# Nanobody design against an ANR family transcriptional regulator

Target, an ANR family transcriptional regulator from Enterobacteriaceae: MKRFHCSEKLNNPETEKFCQDIAEQYRTAPDSAVAWFKQALRSKPLTYWECVVIRERVSDLIKINQATAEGQNEPI

Starting nanobody, numbered sequentially rather than by an antibody scheme: QVQLQESGGGLVQAGGSLRLSCTTSGRTSSIEEMSWFRQAPGEEREFVGAIFWSEGITYYADSVKGRFTISRDNAKNTFYLQMNSLKTEDTAVYYCAAATNLFSTPRPGDIDYWGQGTQVTVSS

Structure prediction before any mutation:
Amino acid sequence: MKRFHCSEKLNNPETEKFCQDIAEQYRTAPDSAVAWFKQALRSKPLTYWECVVIRERVSDLIKINQATAEGQNEPI
Amino acid sequence: QVQLQESGGGLVQAGGSLRLSCTTSGRTSSIEEMSWFRQAPGEEREFVGAIFWSEGITYYADSVKGRFTISRDNAKNTFYLQMNSLKTEDTAVYYCAAATNLFSTPRPGDIDYWGQGTQVTVSS
Repeated sequence: MKRFHCSEKLNNPETEKFCQDIAEQYRTAPDSAVAWFKQALRSKPLTYWECVVIRERVSDLIKINQATAEGQNEPI
Repeated sequence: QVQLQESGGGLVQAGGSLRLSCTTSGRTSSIEEMSWFRQAPGEEREFVGAIFWSEGITYYADSVKGRFTISRDNAKNTFYLQMNSLKTEDTAVYYCAAATNLFSTPRPGDIDYWGQGTQVTVSS
């Protein structure tokens, strides 16, 4: 089973933690998670490609988190 | 339904400056990010820089960092590309672009709306 990590694409464990934290925030407060992502760019400007990789990883984690929550009661 | 219109392109000498404008209209409250791209003949479209619309946070391609600046005028639904220290390799058609989703699009970073482009020509 393949899982993508930002650290694997960027070789940066700090970036993976950032993606995981945003995706976890997104579970309960999507607007706050988006604002947090944008605010972090003020302190650590990224290239366009780094931004794409981070967005893709966060999107994947959000989908994983939703699938986990939906299957929590009775996995098939 | 967002409409984008660029203006301000033209001919400029190397070392000179030029300011592009992009006026937005329609359902602009859905915009998350505005960007500039450019395309020289026979090349793929190249990212230039972007601004997160509400927050005003900018980021740039390495090739233009320190020379180009993005800003906005929230009252006029307009954002700008200030191009300084222009080089002949900056010659291209410049496009403004808008994205309405950051994380839940089919492909993160996909552009939902494009302008028609404005020509910038930098002569030596």

Every structure and outcome here is a model's prediction, not a laboratory measurement.

## CDR1 and CDR2

Trial 1 makes E32N in the binder's CDR1. The model cannot place the starting design reliably, so E32 has no assignable partner. Predicted binding is about the same. The variant has no reliable placement either, and the starting design remains the incumbent.

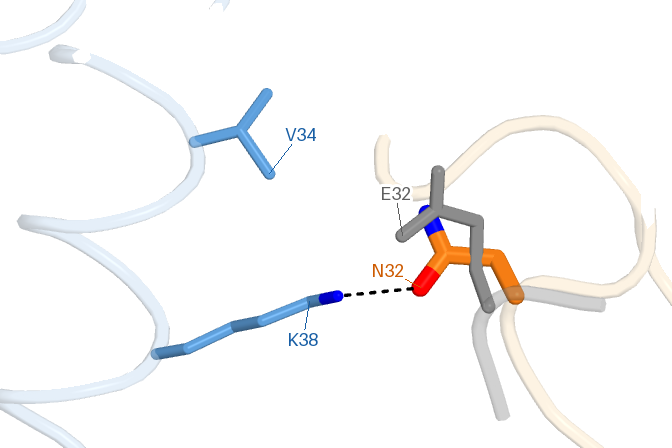
E32N near target V34 and K38, with the old side chain gray, the new one orange and target residues blue. Throughout, dashed lines are the polar contacts of just the one model drawn; some don't hold up in repeat predictions, and the text doesn't count them.

Trial 2 shortens a CDR2 side chain with I57V, again with no known contacts. By the model, the variant is about as likely to bind. Its position on the target is still uncertain, and I57 stays.

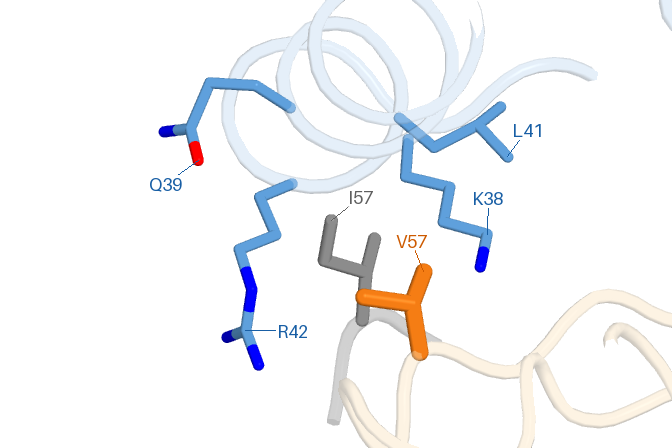
I57V near target K38, Q39, L41 and R42.

## CDR3 and its CDR2 neighbours

Trial 3 combines A99L + L102V in CDR3, where neither old residue has a defined partner. The pair is predicted to bind better and becomes the incumbent. A pose emerges: binder V102 rests against target V34 and F37 and makes a backbone hydrogen bond to target R55, which binder L99 only grazes. The compact valine may suit this hydrophobic patch, but neither mutation can be credited alone.

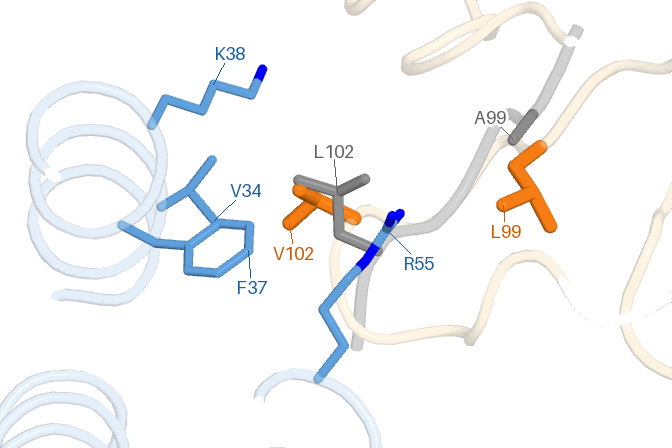
A99L + L102V with target V34, F37, K38 and R55.

Trial 4, N101Q, lengthens a CDR3 amide that just brushes target R55. Predicted binding is stronger, and the mutation is kept. Q101 makes the same faint contact, so the local picture does not explain the gain. Elsewhere, binder F103 gains packing on target A33 and a backbone hydrogen bond to target S59, while binder F52 leaves target F37 and binder S104 loses its backbone hydrogen bond to target R55. The loop may be settling differently.

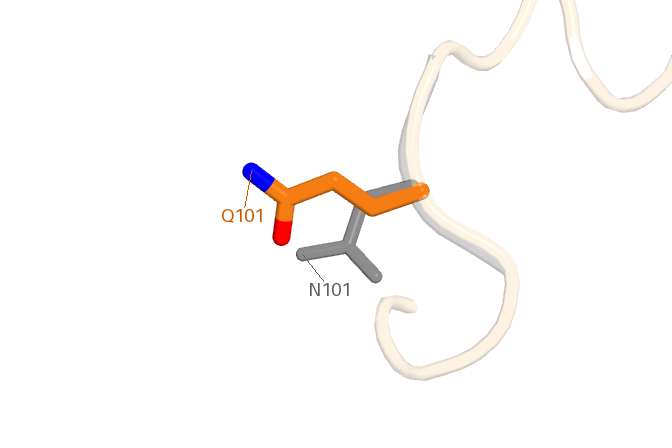
N101Q, with no target residue close enough to draw.

Trial 5 is Y59I + F103V. In CDR2, Y59 lies against target Y48 and C51 and hydrogen-bonds to target R55. In CDR3, F103 sits among target I22, Y26, A33, V34, F37, V58 and I62. The model finds this variant far less likely to bind. It no longer docks reliably, and both aromatics stay. Valine probably underfills the hydrophobic pocket, and isoleucine lacks tyrosine's hydroxyl, though the two effects cannot be separated.

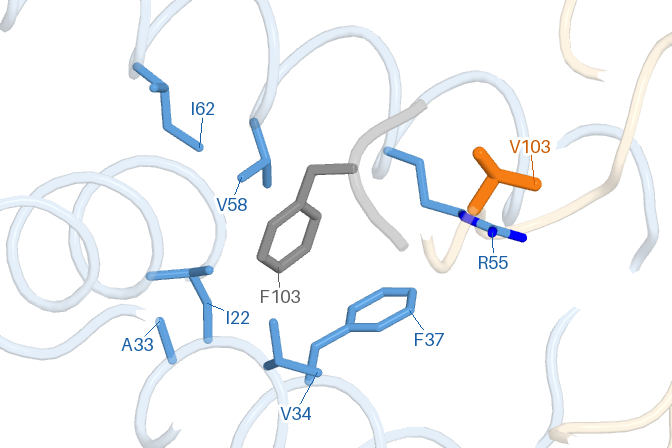
F103V, laid onto the earlier design's pose, with target I22, A33, V34, F37, V58 and I62.

Trial 6, F52Q, replaces a CDR2 ring that leans on target K38, L41 and R55. Predicted binding is far weaker. No dependable pose remains, and the mutation is dropped. The target's leucine and the hydrocarbon stems of its lysine and arginine likely suit a ring better than a polar amide.

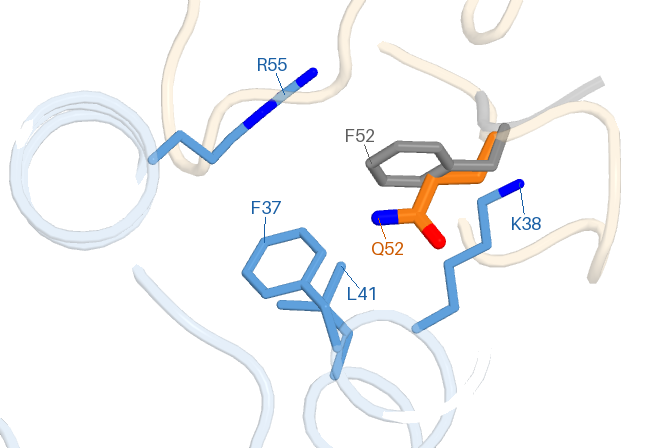
F52Q, laid onto the earlier design's pose, with target F37, K38, L41 and R55.

Trial 7 makes L99F + R107E in CDR3. Binder L99 skims target R55, while binder R107 contacts target V52 and forms a salt bridge with target E56. The variant is predicted to bind much worse. The model cannot settle on a placement, and the incumbent stands. Reversing the charge beside target E56 is a plausible cause, but the bulkier F99 may contribute.

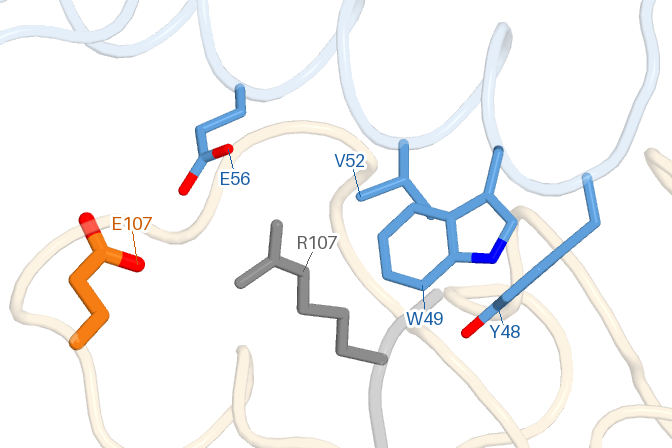
R107E, laid onto the earlier design's pose, with target Y48, W49, V52 and E56.

## CDR3 around target Y48, V52 and E56

Trial 8, T105S, removes a methyl group from a CDR3 residue resting on target E56. By the model, this design is more likely to bind, and it becomes the incumbent. S105 keeps the packing and adds a hydrogen bond to E56, perhaps because its hydroxyl can turn more freely. Binder R107 now also packs against that glutamate, although the like charge of binder D110 comes close to it too.

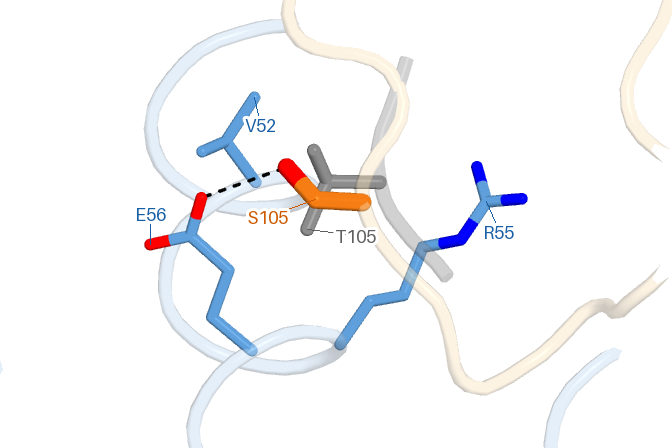
T105S with target V52, R55 and E56.

Trial 9, R107G, removes the CDR3 side chain that lies along target V52 and E56 and pairs with the latter's charge. Predicted binding is much weaker, so arginine stays. G107 merely brushes target Y48, and binder P106 loses its backbone hydrogen bond to that tyrosine. The missing salt bridge and packing are the likely cost, and glycine may also loosen the loop.

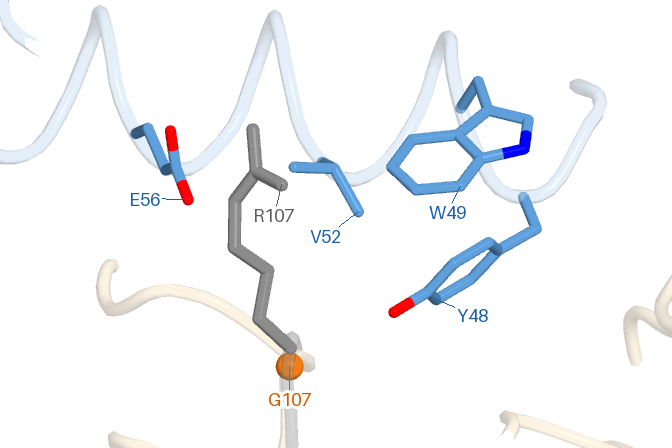
R107G with target Y48, W49, V52 and E56.

Trial 10 is P106E. This CDR3 proline nestles against target Y48, V52 and R55, with a backbone hydrogen bond to Y48. The variant is far less likely to bind, by the model, and is set aside. E106 gains a salt bridge with target R55 and still meets target V52, but loses Y48. The hydrogen bonds from binder S105 to target E56 and from binder E55 to target R42 also disappear. Proline's shape and rigidity appear to be worth more than an extra charge pair.

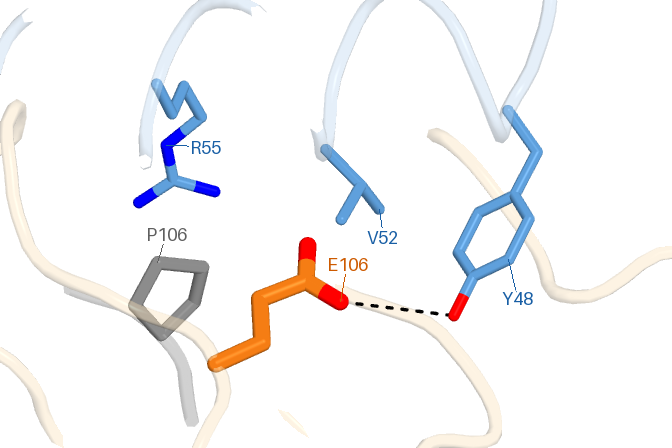
P106E, with the old binder laid onto the new pose, beside target Y48, V52 and R55.

Trial 11, R107G + D110G, removes both CDR3 charges near target E56: the salt-bridging arginine and the like-charged aspartate. This design is predicted to bind worse than the incumbent and is not kept. G107 only grazes target Y48, G110 has no stable contact, and binder P106 loses its hold on Y48. The setback is smaller than with R107G alone, suggesting that removing the acid helps once the arginine is gone.

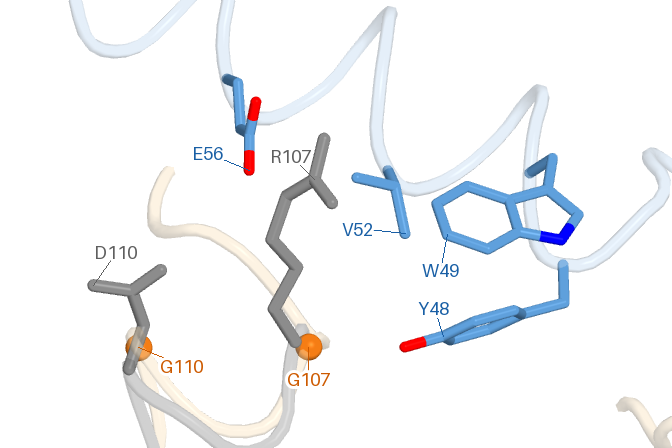
R107G + D110G with target Y48, W49, V52 and E56.

Trial 12, I111F, enlarges a CDR3 residue with no consistent target contact. Predicted binding is essentially unchanged, and I111 stays. The phenylalanine also finds no lasting partner, which probably explains why its bulk matters so little.

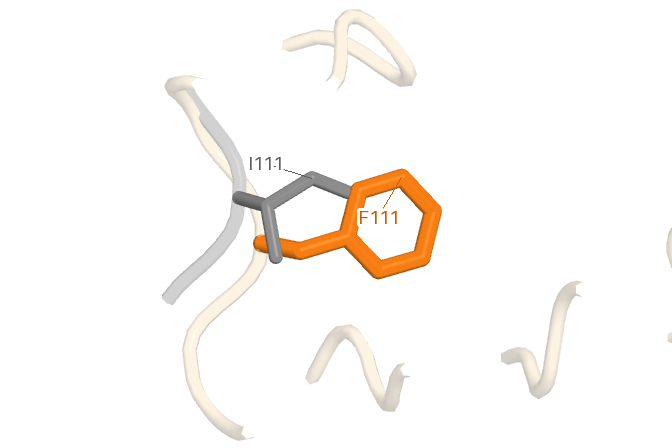
I111F, with no target residue close enough to draw.

## The hydrophobic pocket and its polar surroundings

Trial 13, F103Y, adds a hydroxyl to the CDR3 ring in the pocket lined by target I22, Y26, A33, V34, F37, V58 and I62. The variant is predicted to bind far worse and is dropped. Y103 keeps most of the packing and even hydrogen-bonds to the backbone of target A33. The contacts alone do not explain so large a loss, but burying a hydroxyl in a snug, oily pocket may cost more than the bond repays.

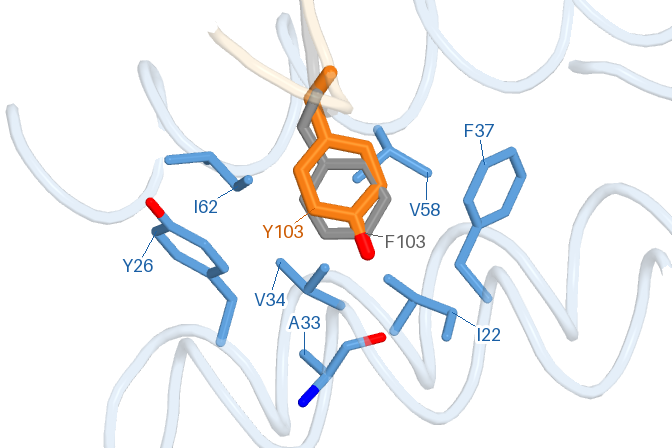
F103Y with target I22, Y26, A33, V34, F37, V58 and I62.

Trial 14, V102E, puts a charge on the CDR3 residue covering target V34 and F37. By the model, binding is much less likely, so valine stays. E102 still meets V34, but loses F37 and the backbone hydrogen bond to target R55, and sits near the negative target D31. Binder F103 also loses its contacts with target A33 and S59. Repulsion and poorer hydrophobic packing probably unsettle this stretch of the loop.

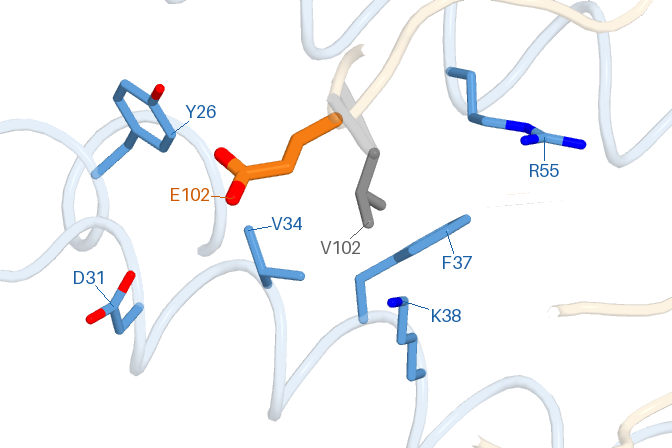
V102E with target D31, V34, F37 and R55.

Trial 15, F52L, replaces the CDR2 ring on target K38, L41 and R55 with an aliphatic side chain. Predicted binding is weaker, and F52 is retained. L52 holds K38 and L41 but no longer reaches R55. The loss is milder than with glutamine, suggesting that hydrophobicity supplies part of what this site needs and the ring's reach adds more.

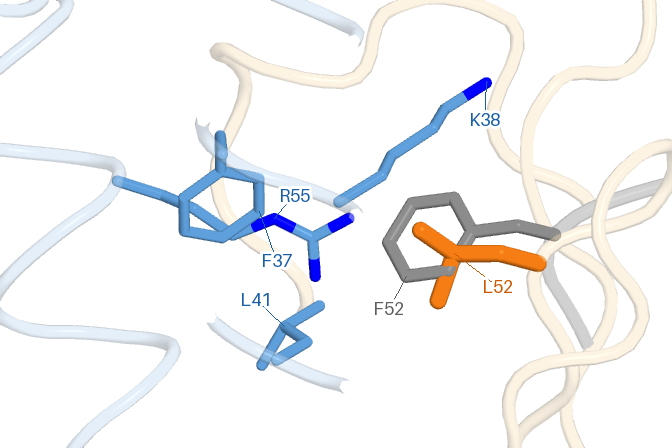
F52L with target F37, K38, L41 and R55.

Trial 16 combines E55D + R107I. In CDR2, E55 lies against target K38, forms a salt bridge with it and makes a backbone hydrogen bond to target R42. In CDR3, R107 engages target V52 and E56. The pair is predicted to bind much worse and is discarded. Binder D55 forms salt bridges with target K38 and R42 but loses the backbone bond. Binder I107 keeps only target V52, and binder S105 loses its hydrogen bond to target E56. Losing the grip on E56 fits the other R107 variants, though E55D may share the blame.

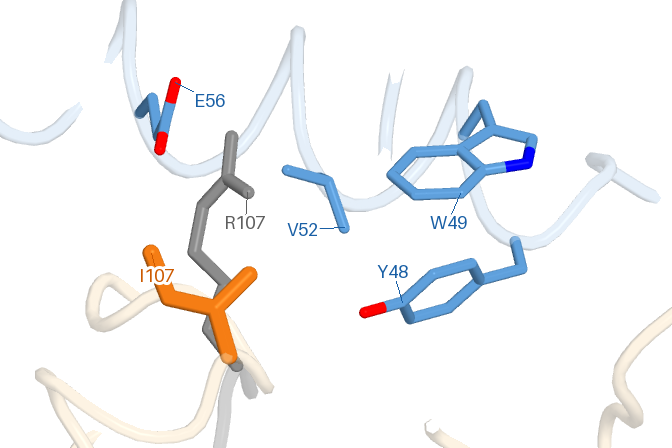
R107I with target Y48, W49, V52 and E56.

Trial 17, S104L, enlarges a CDR3 residue in light contact with target R55, E56 and S59. Predicted binding is far weaker, so serine stays. L104 only skims target R55. Such faint contacts do not account for the result; the loop may need a small or polar residue here to keep its shape.

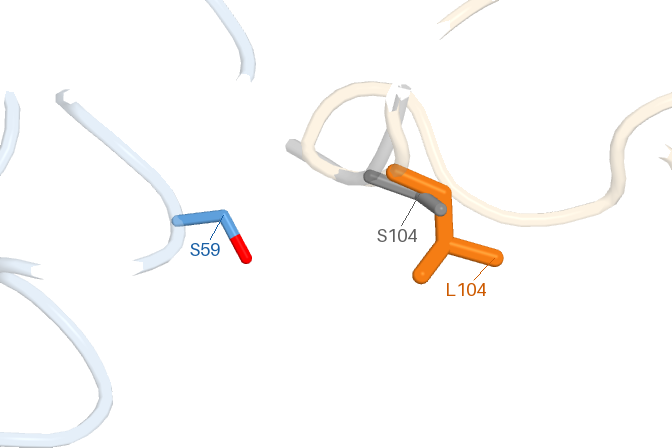
S104L with target S59.

Trial 18, R107D, reverses the CDR3 charge paired with target E56. The model rates the variant far less likely to bind, and the incumbent holds. D107 loses the packing on target V52 and places a negative charge beside E56. Attraction has presumably become repulsion, consistent with the other replacements of this arginine, which all lack its positive charge.

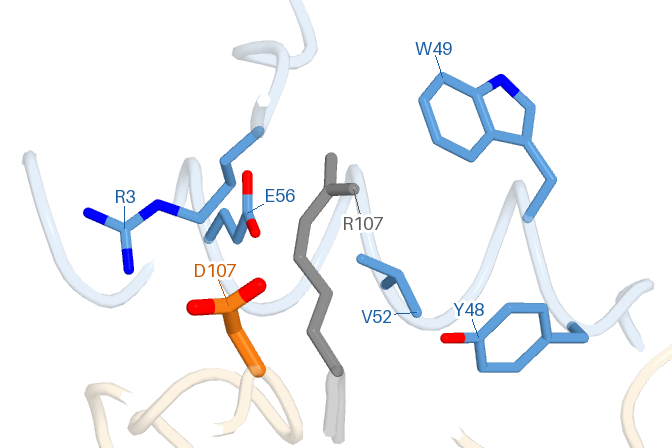
R107D with target R3, Y48, W49, V52 and E56.

Trial 19, I57D, changes a CDR2 residue that lies across target K38, L41 and R42. The variant is predicted to bind far worse and is not carried forward. D57 forms a salt bridge with R42 but gives up K38 and L41. Binder F52 also leaves target K38, and binder E55 and Y59 lose their hydrogen bonds to target R42 and R55, respectively. Despite its positive charge, this patch seems to need nonpolar cover here.

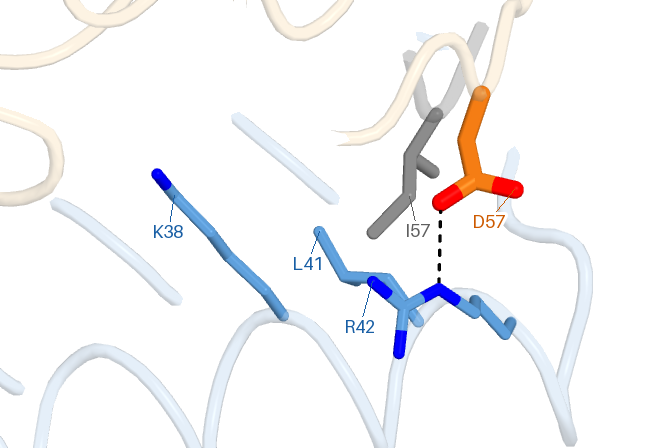
I57D with target K38, L41 and R42.

## The whole interface

The best design overall is the incumbent from trial 8, carrying A99L + N101Q + L102V + T105S. It is predicted to bind far better than the start, with moderate confidence in the modelled interface.

Final nanobody: QVQLQESGGGLVQAGGSLRLSCTTSGRTSSIEEMSWFRQAPGEEREFVGAIFWSEGITYYADSVKGRFTISRDNAKNTFYLQMNSLKTEDTAVYYCAALTQVFSSPRPGDIDYWGQGTQVTVSS

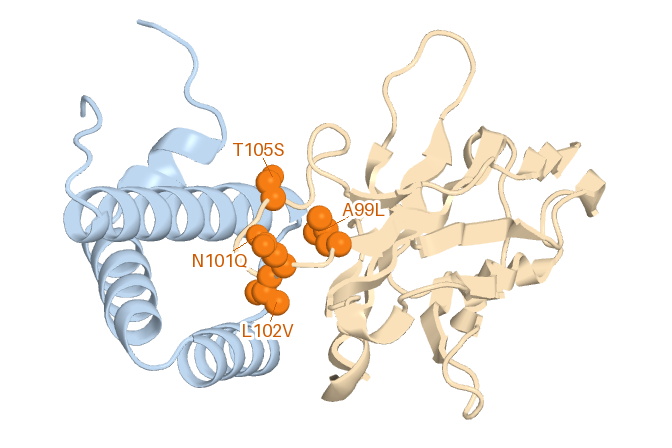
The final complex, with the target pale blue, the binder pale orange and the side chains that differ from the start as orange spheres.

The predictions favor a hydrophobic CDR3 anchor among the target's helices: phenylalanine at binder position 103, with a compact valine at 102 over target V34 and F37. The loop continues with a small serine at 104, a hydrogen-bonding serine at 105 and proline at 106 against target Y48. Arginine at 107 joins S105 in holding target E56. Glutamine at 101 is also favored, apparently indirectly.

In CDR2, the predictions favor aromatic F52 and nonpolar I57 over target K38 and L41. Binder Y59 and framework F47 meet target Y48, binder E32 and E55 pair with target K38, and binder E33 pairs with target R55, though the individual worth of these contacts is untested in this pose.

The predictions argue against a hydroxyl on the binder's ring at 103, a smaller or polar residue at 52, bulk at 104 and loss of the positive charge at 107. They also disfavor acids at binder positions 57, 102 and 106. In these models, a new salt bridge does not make up for the packing and hydrogen bonds it displaces.